The surface this binder covers, on a TerB family tellurite resistance protein from Bacteroidota, is mostly helical. It offers a tryptophan, a histidine and several aliphatic side chains, with lysines and glutamates alongside them.

Target sequence: MPKEFDKLTEAEQQQLLDAIPLITILIAGADGEMDHNELKWAEKMTNIRSYDNNKLQEYFKMVGERFAPRIDELIQELPDDTEARQAILSNRLAALNPILHKIDDFDAAIYYKNFRTFAKHVAESSGGLLRFLSIGPKEAELIELPMLDEF

Starting 68-residue minibinder: MTKKEMKEMLIEIFYEQQSVVPDLFKIDDEIEKNSEVSKETQLLVHSIILNTQDSGILVVEVIKELQQ

Co-folded model of the target and the binder:
């Protein structure tokens, strides 16, 4: 268990673990359809990061333990309408802000950077980062995860 | 060379560079099916894909800087 989780309730820990699945759905579904390949690659990226010698290794191990079933659970809770889905996902990701403010500033910055890099990797697997950015100015902004405070 | 010309070249570089990613995904899928391929080899293939994606992210950042 990551040491920064000691400052968090079990519910807050689960919300932080949900960040990666939520980002995956937000970015993979931005043009209206979620491609199985994008979800598969997101799972593999989570797995790579759980083995890499990086500061969030333990976090990604925990995310990876239930990644696929958690994605399925979250998708079932979300509307099919792209705009409605994006609004709900943005609100759930914004709820991470008070959680990230509870942990050390150094750790929060690492989460923030990793979330934004992860989002860009998902976009690249869905036919290219430039293609994602050309969908529209709102989608170009989403890749930067603007609902998160700057850590 | 003008900023516009550099940007056009970088866009071409991006697409040429990223055009290898679908083939890398195909290789990854074949490795996943093959139980004799080591986990270490599988992670190297995943790292190649991520490094290619990371390079693409940097190219896009340079393109954004040239647009101003």
């Amino acid at each position: 268990m990551p040491k920064e989780f000691d400052k968090l309730t079990e519910a807050e820990q689960q919300q932080l673990l949900d960040a990666i699945p939520l980002i995956t759905i937000l970015i993979a579904g931005a043009d209206g359809e979620m491609d199985h390949n994008e979800l598969k690659w997101a799972e593999k990226m989570t797995n790579i990061r759980s083995y890499d010698n990086n500061k969030l290794q333990e976090y990604f191990k925990m995310v990876g333990e239930r990644f696929a079933p958690r994605i399925d659970e979250l998708i079932q809770e979300l509307p099919d309408d792209t705009e409605a889905r994006q609004a709900i996902l943005s609100n759930r990701l914004a709820a991470l802000n008070p959680i990230l403010h509870k942990i050390d500033d150094f750790d929060a910055a690492i989460y923030y950077k990793n979330f934004r890099t992860f989002a860009k990797h998902v976009a690249e697997s869905s036919g290219g980062l430039l293609r994602f950015l050309s969908i529209g100015p709102k989608e170009a902004e989403l890749i930067e995860l603007p609902m998160l405070d700057e850590f | 060379m003008t900023k516009k010309e550099m940007k056009e070249m970088l866009i071409e570089i991006f697409y040429e560079q990223q055009s290898v990613v679908p083939d890398l995904f195909k290789i990854d899928d074949e490795i996943e099916k093959n139980s004799e391929v080591s986990k270490e080899t599988q992670l190297l293939v995943h790292s190649i894909i991520l490094n290619t994606q990371d390079s693409g992210i940097l190219v896009v950042e340079v393109i954004k800087e040239l647009q101003q």

All structures and outcomes here were computed from models of the complex, and none was measured.

At the start, binder helix 1 laid Phe14 against target Leu129 and Leu130 and Phe25 against target Trp41, while its acidic residues paired with target Lys40 and Lys44. Helix 2 covered target Trp41, Met45, Ile48, Lys120 and His121. Each mutant of the binder was compared with the reference, meaning the best design so far.

## Mutant 1: Tyr15Phe and Ile49Arg

Tyr15Phe with Ile49Arg was predicted to impair binding. Binder Tyr15 had rested on target Leu130, and Ile49 on target Trp41. The first mutation removed only a hydroxyl, while the second put a charge at a hydrophobic contact. No reliable pose emerged, and neither could be blamed alone.

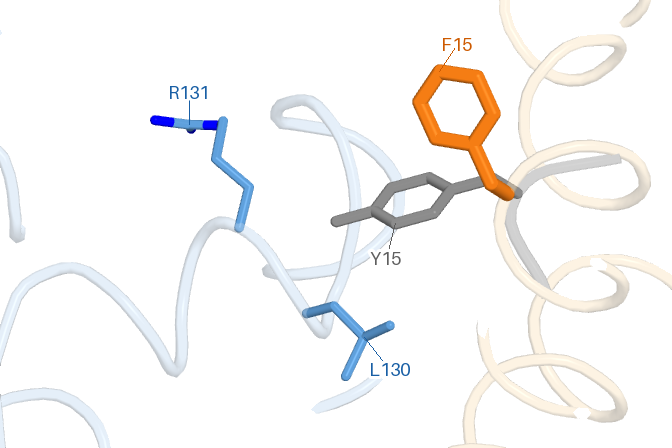
Tyr15Phe is laid onto the reference pose, with the old side chain gray, the new one orange, and target Leu130 and Arg131 blue. Each close-up shows one of several predicted models, with close polar atoms joined by dashes; the text counts only contacts that most of the models share.

## Mutant 2: Phe14Trp and Ile49Val

Combining Phe14Trp and Ile49Val also impaired predicted binding. Tryptophan may have been too bulky beside target Leu129 and Leu130, or valine too short to keep the contact with target Trp41. The complex was too uncertain to tell.

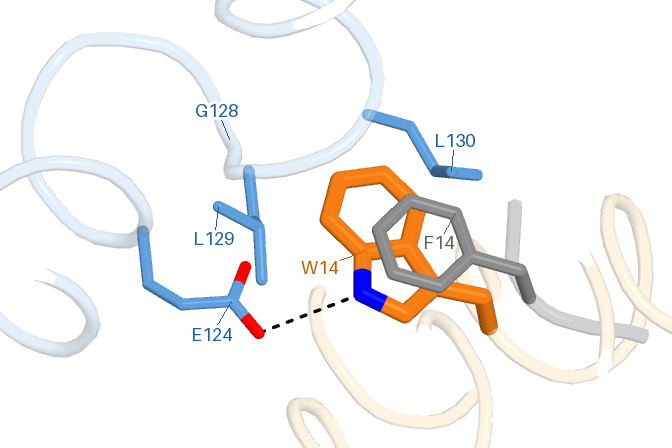
Phe14Trp is shown with target Glu124, Gly128, Leu129 and Leu130.

## Mutant 3: Gln18Leu and Gln53Ser

Gln18Leu plus Gln53Ser was predicted to impair binding. Binder Gln18 had only grazed target Glu124, whereas Gln53 had hydrogen-bonded to target Trp41 and the His121 backbone. Both amides went at once, and without a dependable pose the cause stayed open.

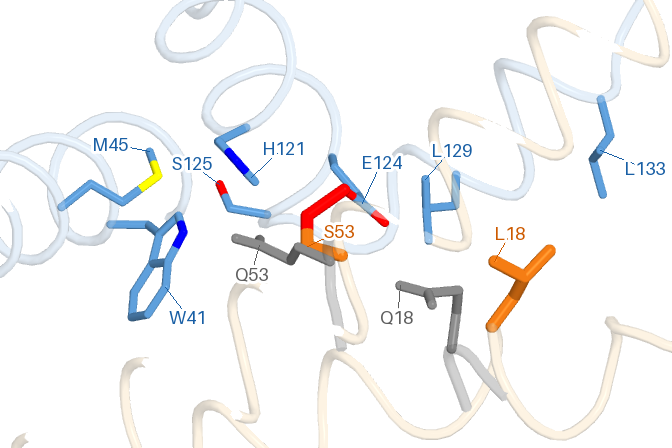
Gln53Ser and Gln18Leu appear among target residues including Trp41, His121 and Glu124.

## Mutant 4: Phe25Pro

On its own, Phe25Pro impaired modelled binding. The ring had lain against target Trp41 and Ser125. Proline removed that aromatic surface and, lacking a backbone NH, probably disturbed helix 1 too. The mutant could not be placed with confidence.

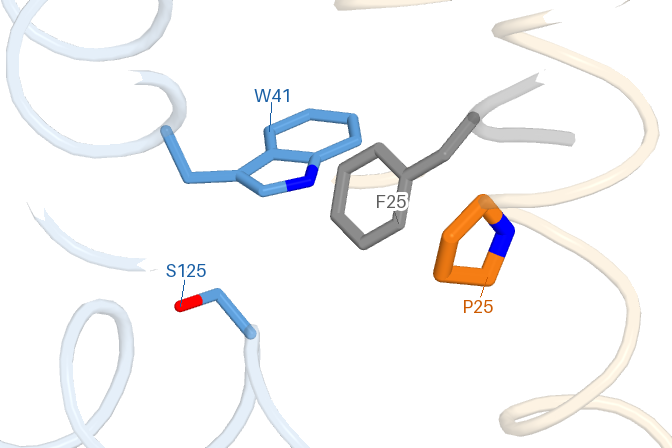
Phe25Pro is drawn beside target Trp41 and Ser125.

## Mutant 5: Phe25Trp and Leu43Phe

Phe25Trp and Leu43Phe together were predicted to impair binding. They enlarged the binder's ring facing target Trp41 and a side chain that had just brushed target Asn47 and Ile48. Crowding was plausible, but there was no trustworthy pose to show it.

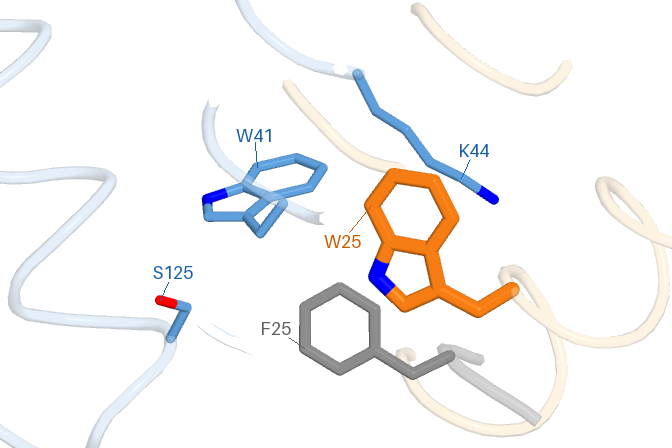
Phe25Trp is shown near target Trp41, Lys44 and Ser125.

## Mutant 6: Asp29Leu and Ile57His

With Asp29Leu and Ile57His, predicted binding was impaired. Leucine could not keep binder Asp29's salt bridges to target Lys40 and Lys44, and histidine put a polar ring where Ile57 had leaned on target Lys120. Either could have mattered, and the new contacts were unresolved.

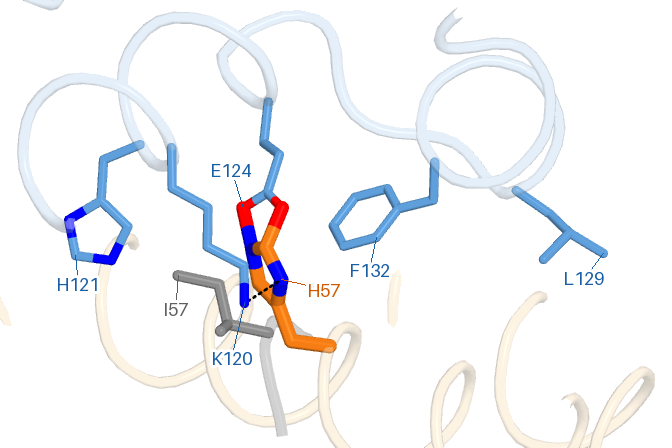
Ile57His appears with target residues including Lys120, His121 and Glu124.

## Mutant 7: Leu43Lys and Asp54Ser

Pairing Leu43Lys with Asp54Ser was predicted to impair binding. Binder Asp54 had hydrogen-bonded to target His121, which the shorter serine may not have reached. The lysine also added charge at the interface's edge, and the uncertain pose left the effects unseparated.

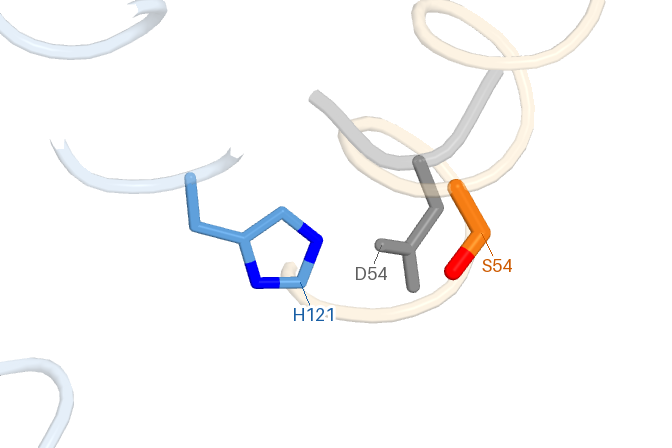
Asp54Ser is drawn with target His121.

## Mutant 8: Ser47Trp

The single mutation Ser47Trp impaired computed binding. Binder Ser47 had made no lasting contact, so a lost interaction did not explain this. Perhaps an indole did not fit along that part of helix 2, though the mutant gave no clear pose.

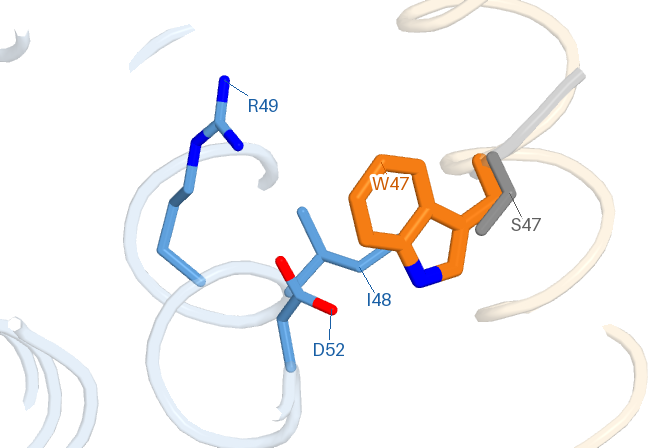
Ser47Trp is shown near target Ile48, Arg49 and Asp52.

## Mutant 9: Gln18Lys and Glu61Gln

Gln18Lys with Glu61Gln was predicted to impair binding. Neutralizing binder Glu61 removed the charge that had paired with target Lys120. Lysine at binder position 18 might have met target Glu124, but no convincing pose supported that. The starting design remained the reference.

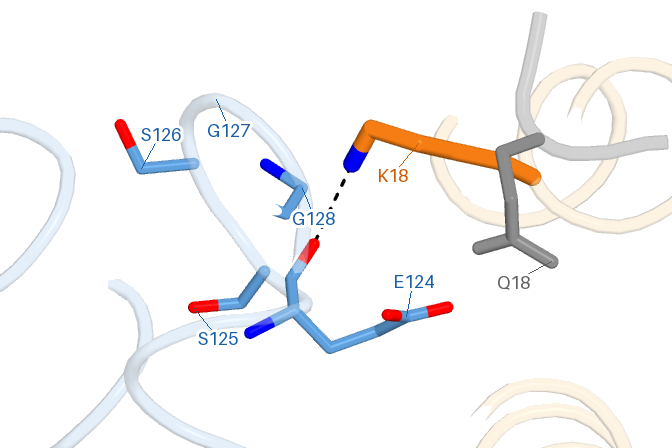
Gln18Lys appears beside the target stretch from Glu124 to Gly128.

## Mutant 10: Pro22Val and Gln53Ala

Pro22Val plus Gln53Ala was predicted to improve binding, and this became the reference. Binder Pro22 had made no steady contact, and Val22 lightly touched target Trp41. Ala53 gave up glutamine's hydrogen bonds and its packing against target Trp41 and Glu124, settling on His121.

The pose shifted. Binder Gln18 gained a hydrogen bond to the target Glu124 backbone, Val21 met target Trp41, and Phe25 traded target Ser125 for Lys44. Binder Asp29 lost target Lys40, and binder His46 lost target Lys44. Removing proline may have regularized helix 1 while alanine let helix 2 reseat, but neither mutation was tested alone.

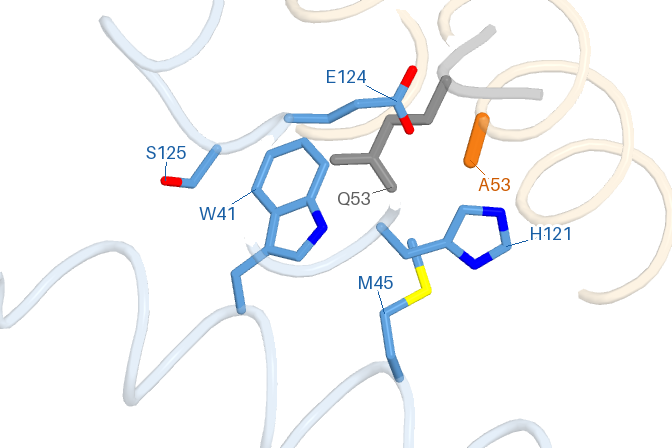
Gln53Ala is shown with target Trp41, Met45, His121, Glu124 and Ser125.

## Mutant 11: Gly56Met

Adding Gly56Met improved predicted binding, and it was carried forward. Glycine had scarcely reached target Glu124, whereas methionine packed against it, and binder Leu43 picked up target Tyr51. The flexible side chain probably filled empty space, and methionine also favors a helix more than glycine does.

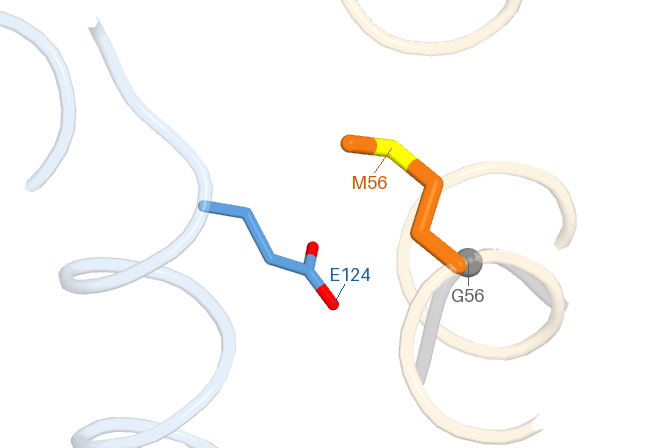
Gly56Met is drawn beside target Glu124.

## Mutant 12: Glu12Lys and Ser55Ala

Glu12Lys and Ser55Ala were together predicted to improve binding, and both joined the reference. Neither position made a persistent target contact before or after, so contacts did not explain the gain. Altered net charge or alanine's helix preference may have contributed.

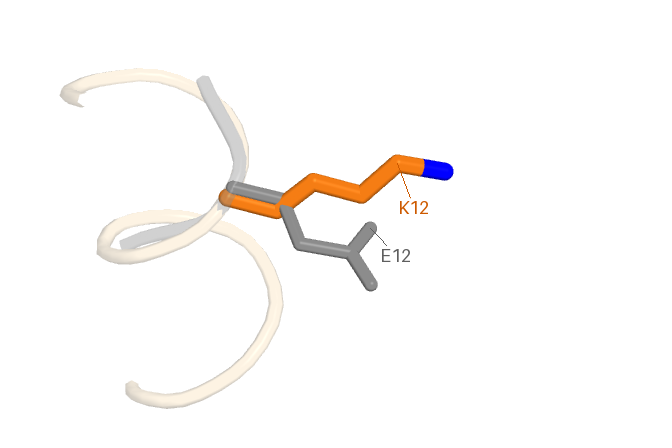
Glu12Lys is shown with no target residue close enough to draw.

## Mutant 13: Ile49Tyr

Ile49Tyr was predicted to impair binding severely. In this reference, binder Ile49 sat against target Met45 and Ile48, and tyrosine kept only Ile48. Binder Gln18 also lost its packing with target Trp41, as did binder Leu50 with target Ile48. The site seemed to suit isoleucine's size and shape, consistent with the earlier arginine and valine double mutants.

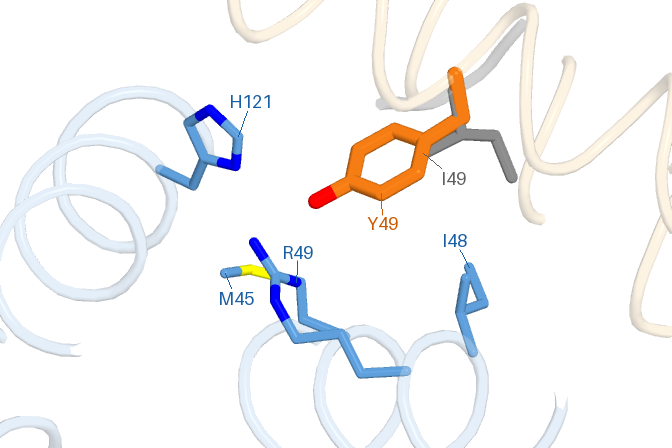
Ile49Tyr appears with target Met45, Ile48, Arg49 and His121.

## Mutant 14: Val60Tyr

Predicted binding was impaired by Val60Tyr. Valine had nestled against target Phe132, while tyrosine instead reached target Leu129, Leu133 and Ile143. The wider reach apparently did not make up for losing a compact fit against the aromatic ring.

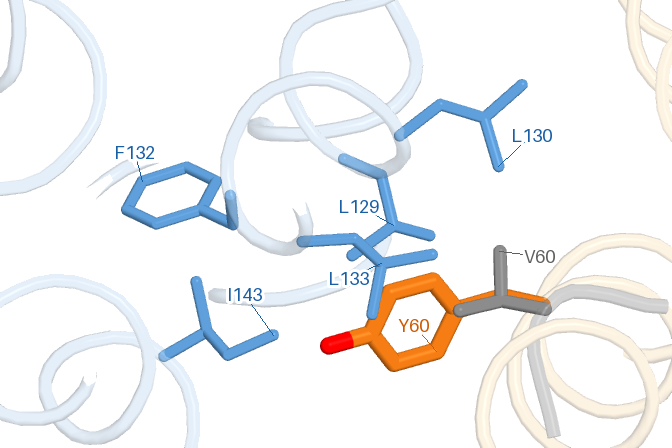
Val60Tyr is shown among target Leu129, Leu130, Phe132, Leu133 and Ile143.

## Mutant 15: Asp54Glu and Lys64Arg

The charge-preserving pair Asp54Glu and Lys64Arg was predicted to impair binding. Binder Glu54 still hydrogen-bonded to target His121, and Arg64 still lay on target Leu133, so the contacts offered no explanation. The longer glutamate may have been harder to hold in place.

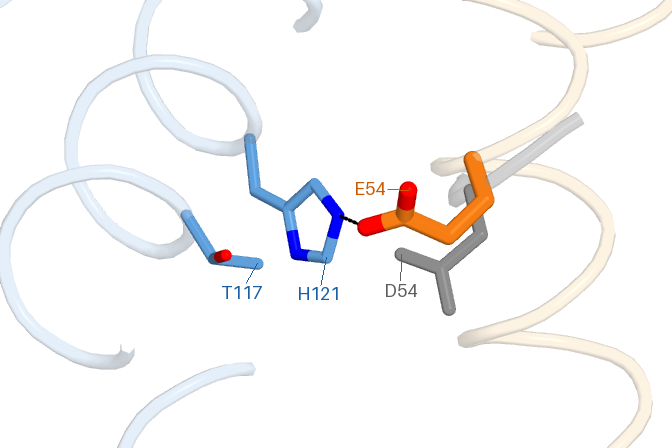
Asp54Glu is drawn with target Thr117 and His121.

## Mutant 16: Phe14Thr and Phe25Lys

Phe14Thr with Phe25Lys greatly impaired predicted binding. Binder Phe14 had covered target Glu124, Gly128 and Leu129, but threonine met only Leu130. Binder Phe25 had spanned target Trp41, Lys44, Met45 and Ile48, and lysine retained only Trp41.

Binder Gln18 lost target Trp41 and its bond to the Ser125 backbone while gaining Gly127, and binder His46 lost target Tyr51. New salt bridges, from binder Glu32 and Lys64 to target Lys44 and Glu144 respectively, did not compensate. Lost aromatic packing was the likely cause, though each ring's share was unknown.

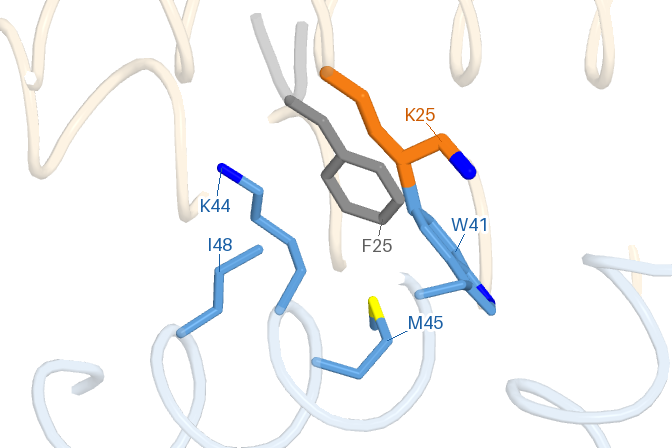
Phe25Lys appears with target Trp41, Lys44, Met45 and Ile48.

## Mutant 17: Leu43Arg

Leu43Arg left predicted binding about unchanged and was not kept. Leucine had rested against target Asp52, while arginine only skimmed target Tyr51 and formed no salt bridge with the aspartate. This peripheral contact seemed to contribute little.

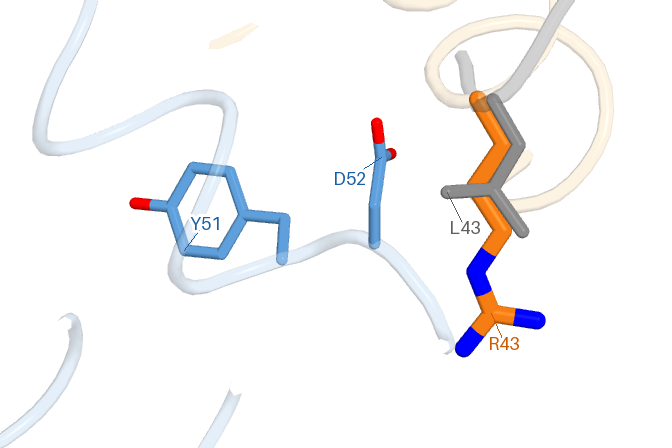
Leu43Arg is shown near target Tyr51 and Asp52.

## Mutant 18: Gln18Leu

Tested alone, Gln18Leu was predicted to impair binding. Glutamine had packed against target Trp41 while hydrogen-bonding to the backbone of Glu124 and Ser125. Leucine contacted target Trp41 and Ser125, and binder Leu50 gained target Asp52, but those hydrogen bonds were gone. This stretch of target backbone probably needed a polar partner.

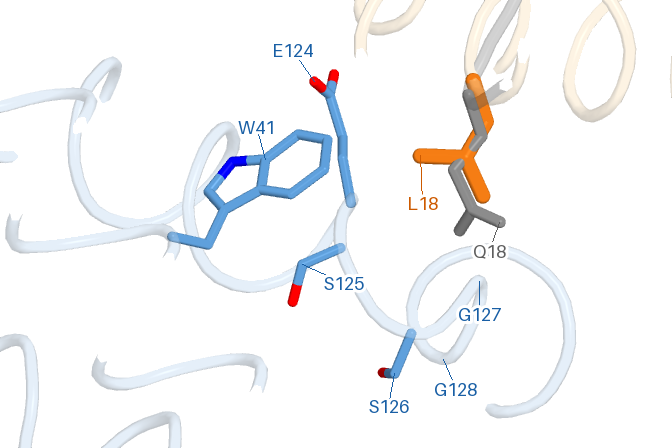
Gln18Leu is drawn with target Trp41 and the stretch from Glu124 to Gly128.

## The resulting design

Mutant 12 was the best overall, carrying Glu12Lys, Pro22Val, Gln53Ala, Ser55Ala and Gly56Met. It was predicted to bind far better than the start, with a confidently modelled interface.

Final sequence: MTKKEMKEMLIKIFYEQQSVVVDLFKIDDEIEKNSEVSKETQLLVHSIILNTADAMILVVEVIKELQQ

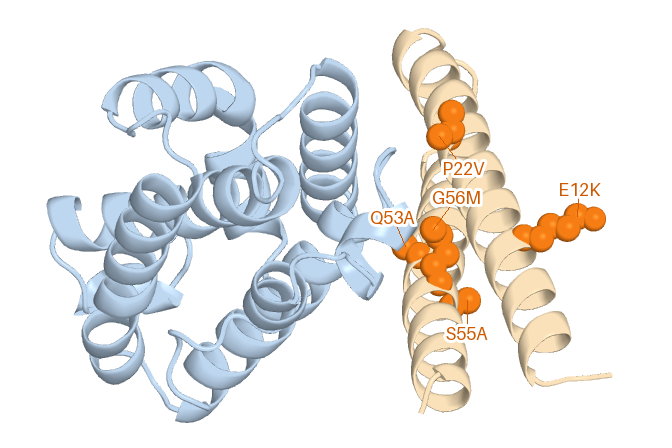
The whole final complex is shown with the target pale blue, the binder pale orange, and side chains that differ from the start as orange spheres.

On binder helix 1, the predictions favored phenylalanine at 14, against target Gly128 and Leu129, and at 25, across target Trp41, Met45 and Ile48. Between them they favored Gln18, whose amide bonded to the target backbone. The best design also retained Asp28 and Asp29 opposite target Lys44.

On helix 2, they favored aliphatic side chains of fitting size: Ile49 on target Met45 and Ile48, Met56 on target Glu124, and Val60 on target Phe132. Paired mutations gave less direct support for a small Ala53 and a short, hydrogen-bonding Asp54 at target His121.

The predictions argued against proline at binder position 25, large aromatics at 47, 49 or 60, a hydrophobic replacement for Gln18, and swapping the interface phenylalanines for polar residues.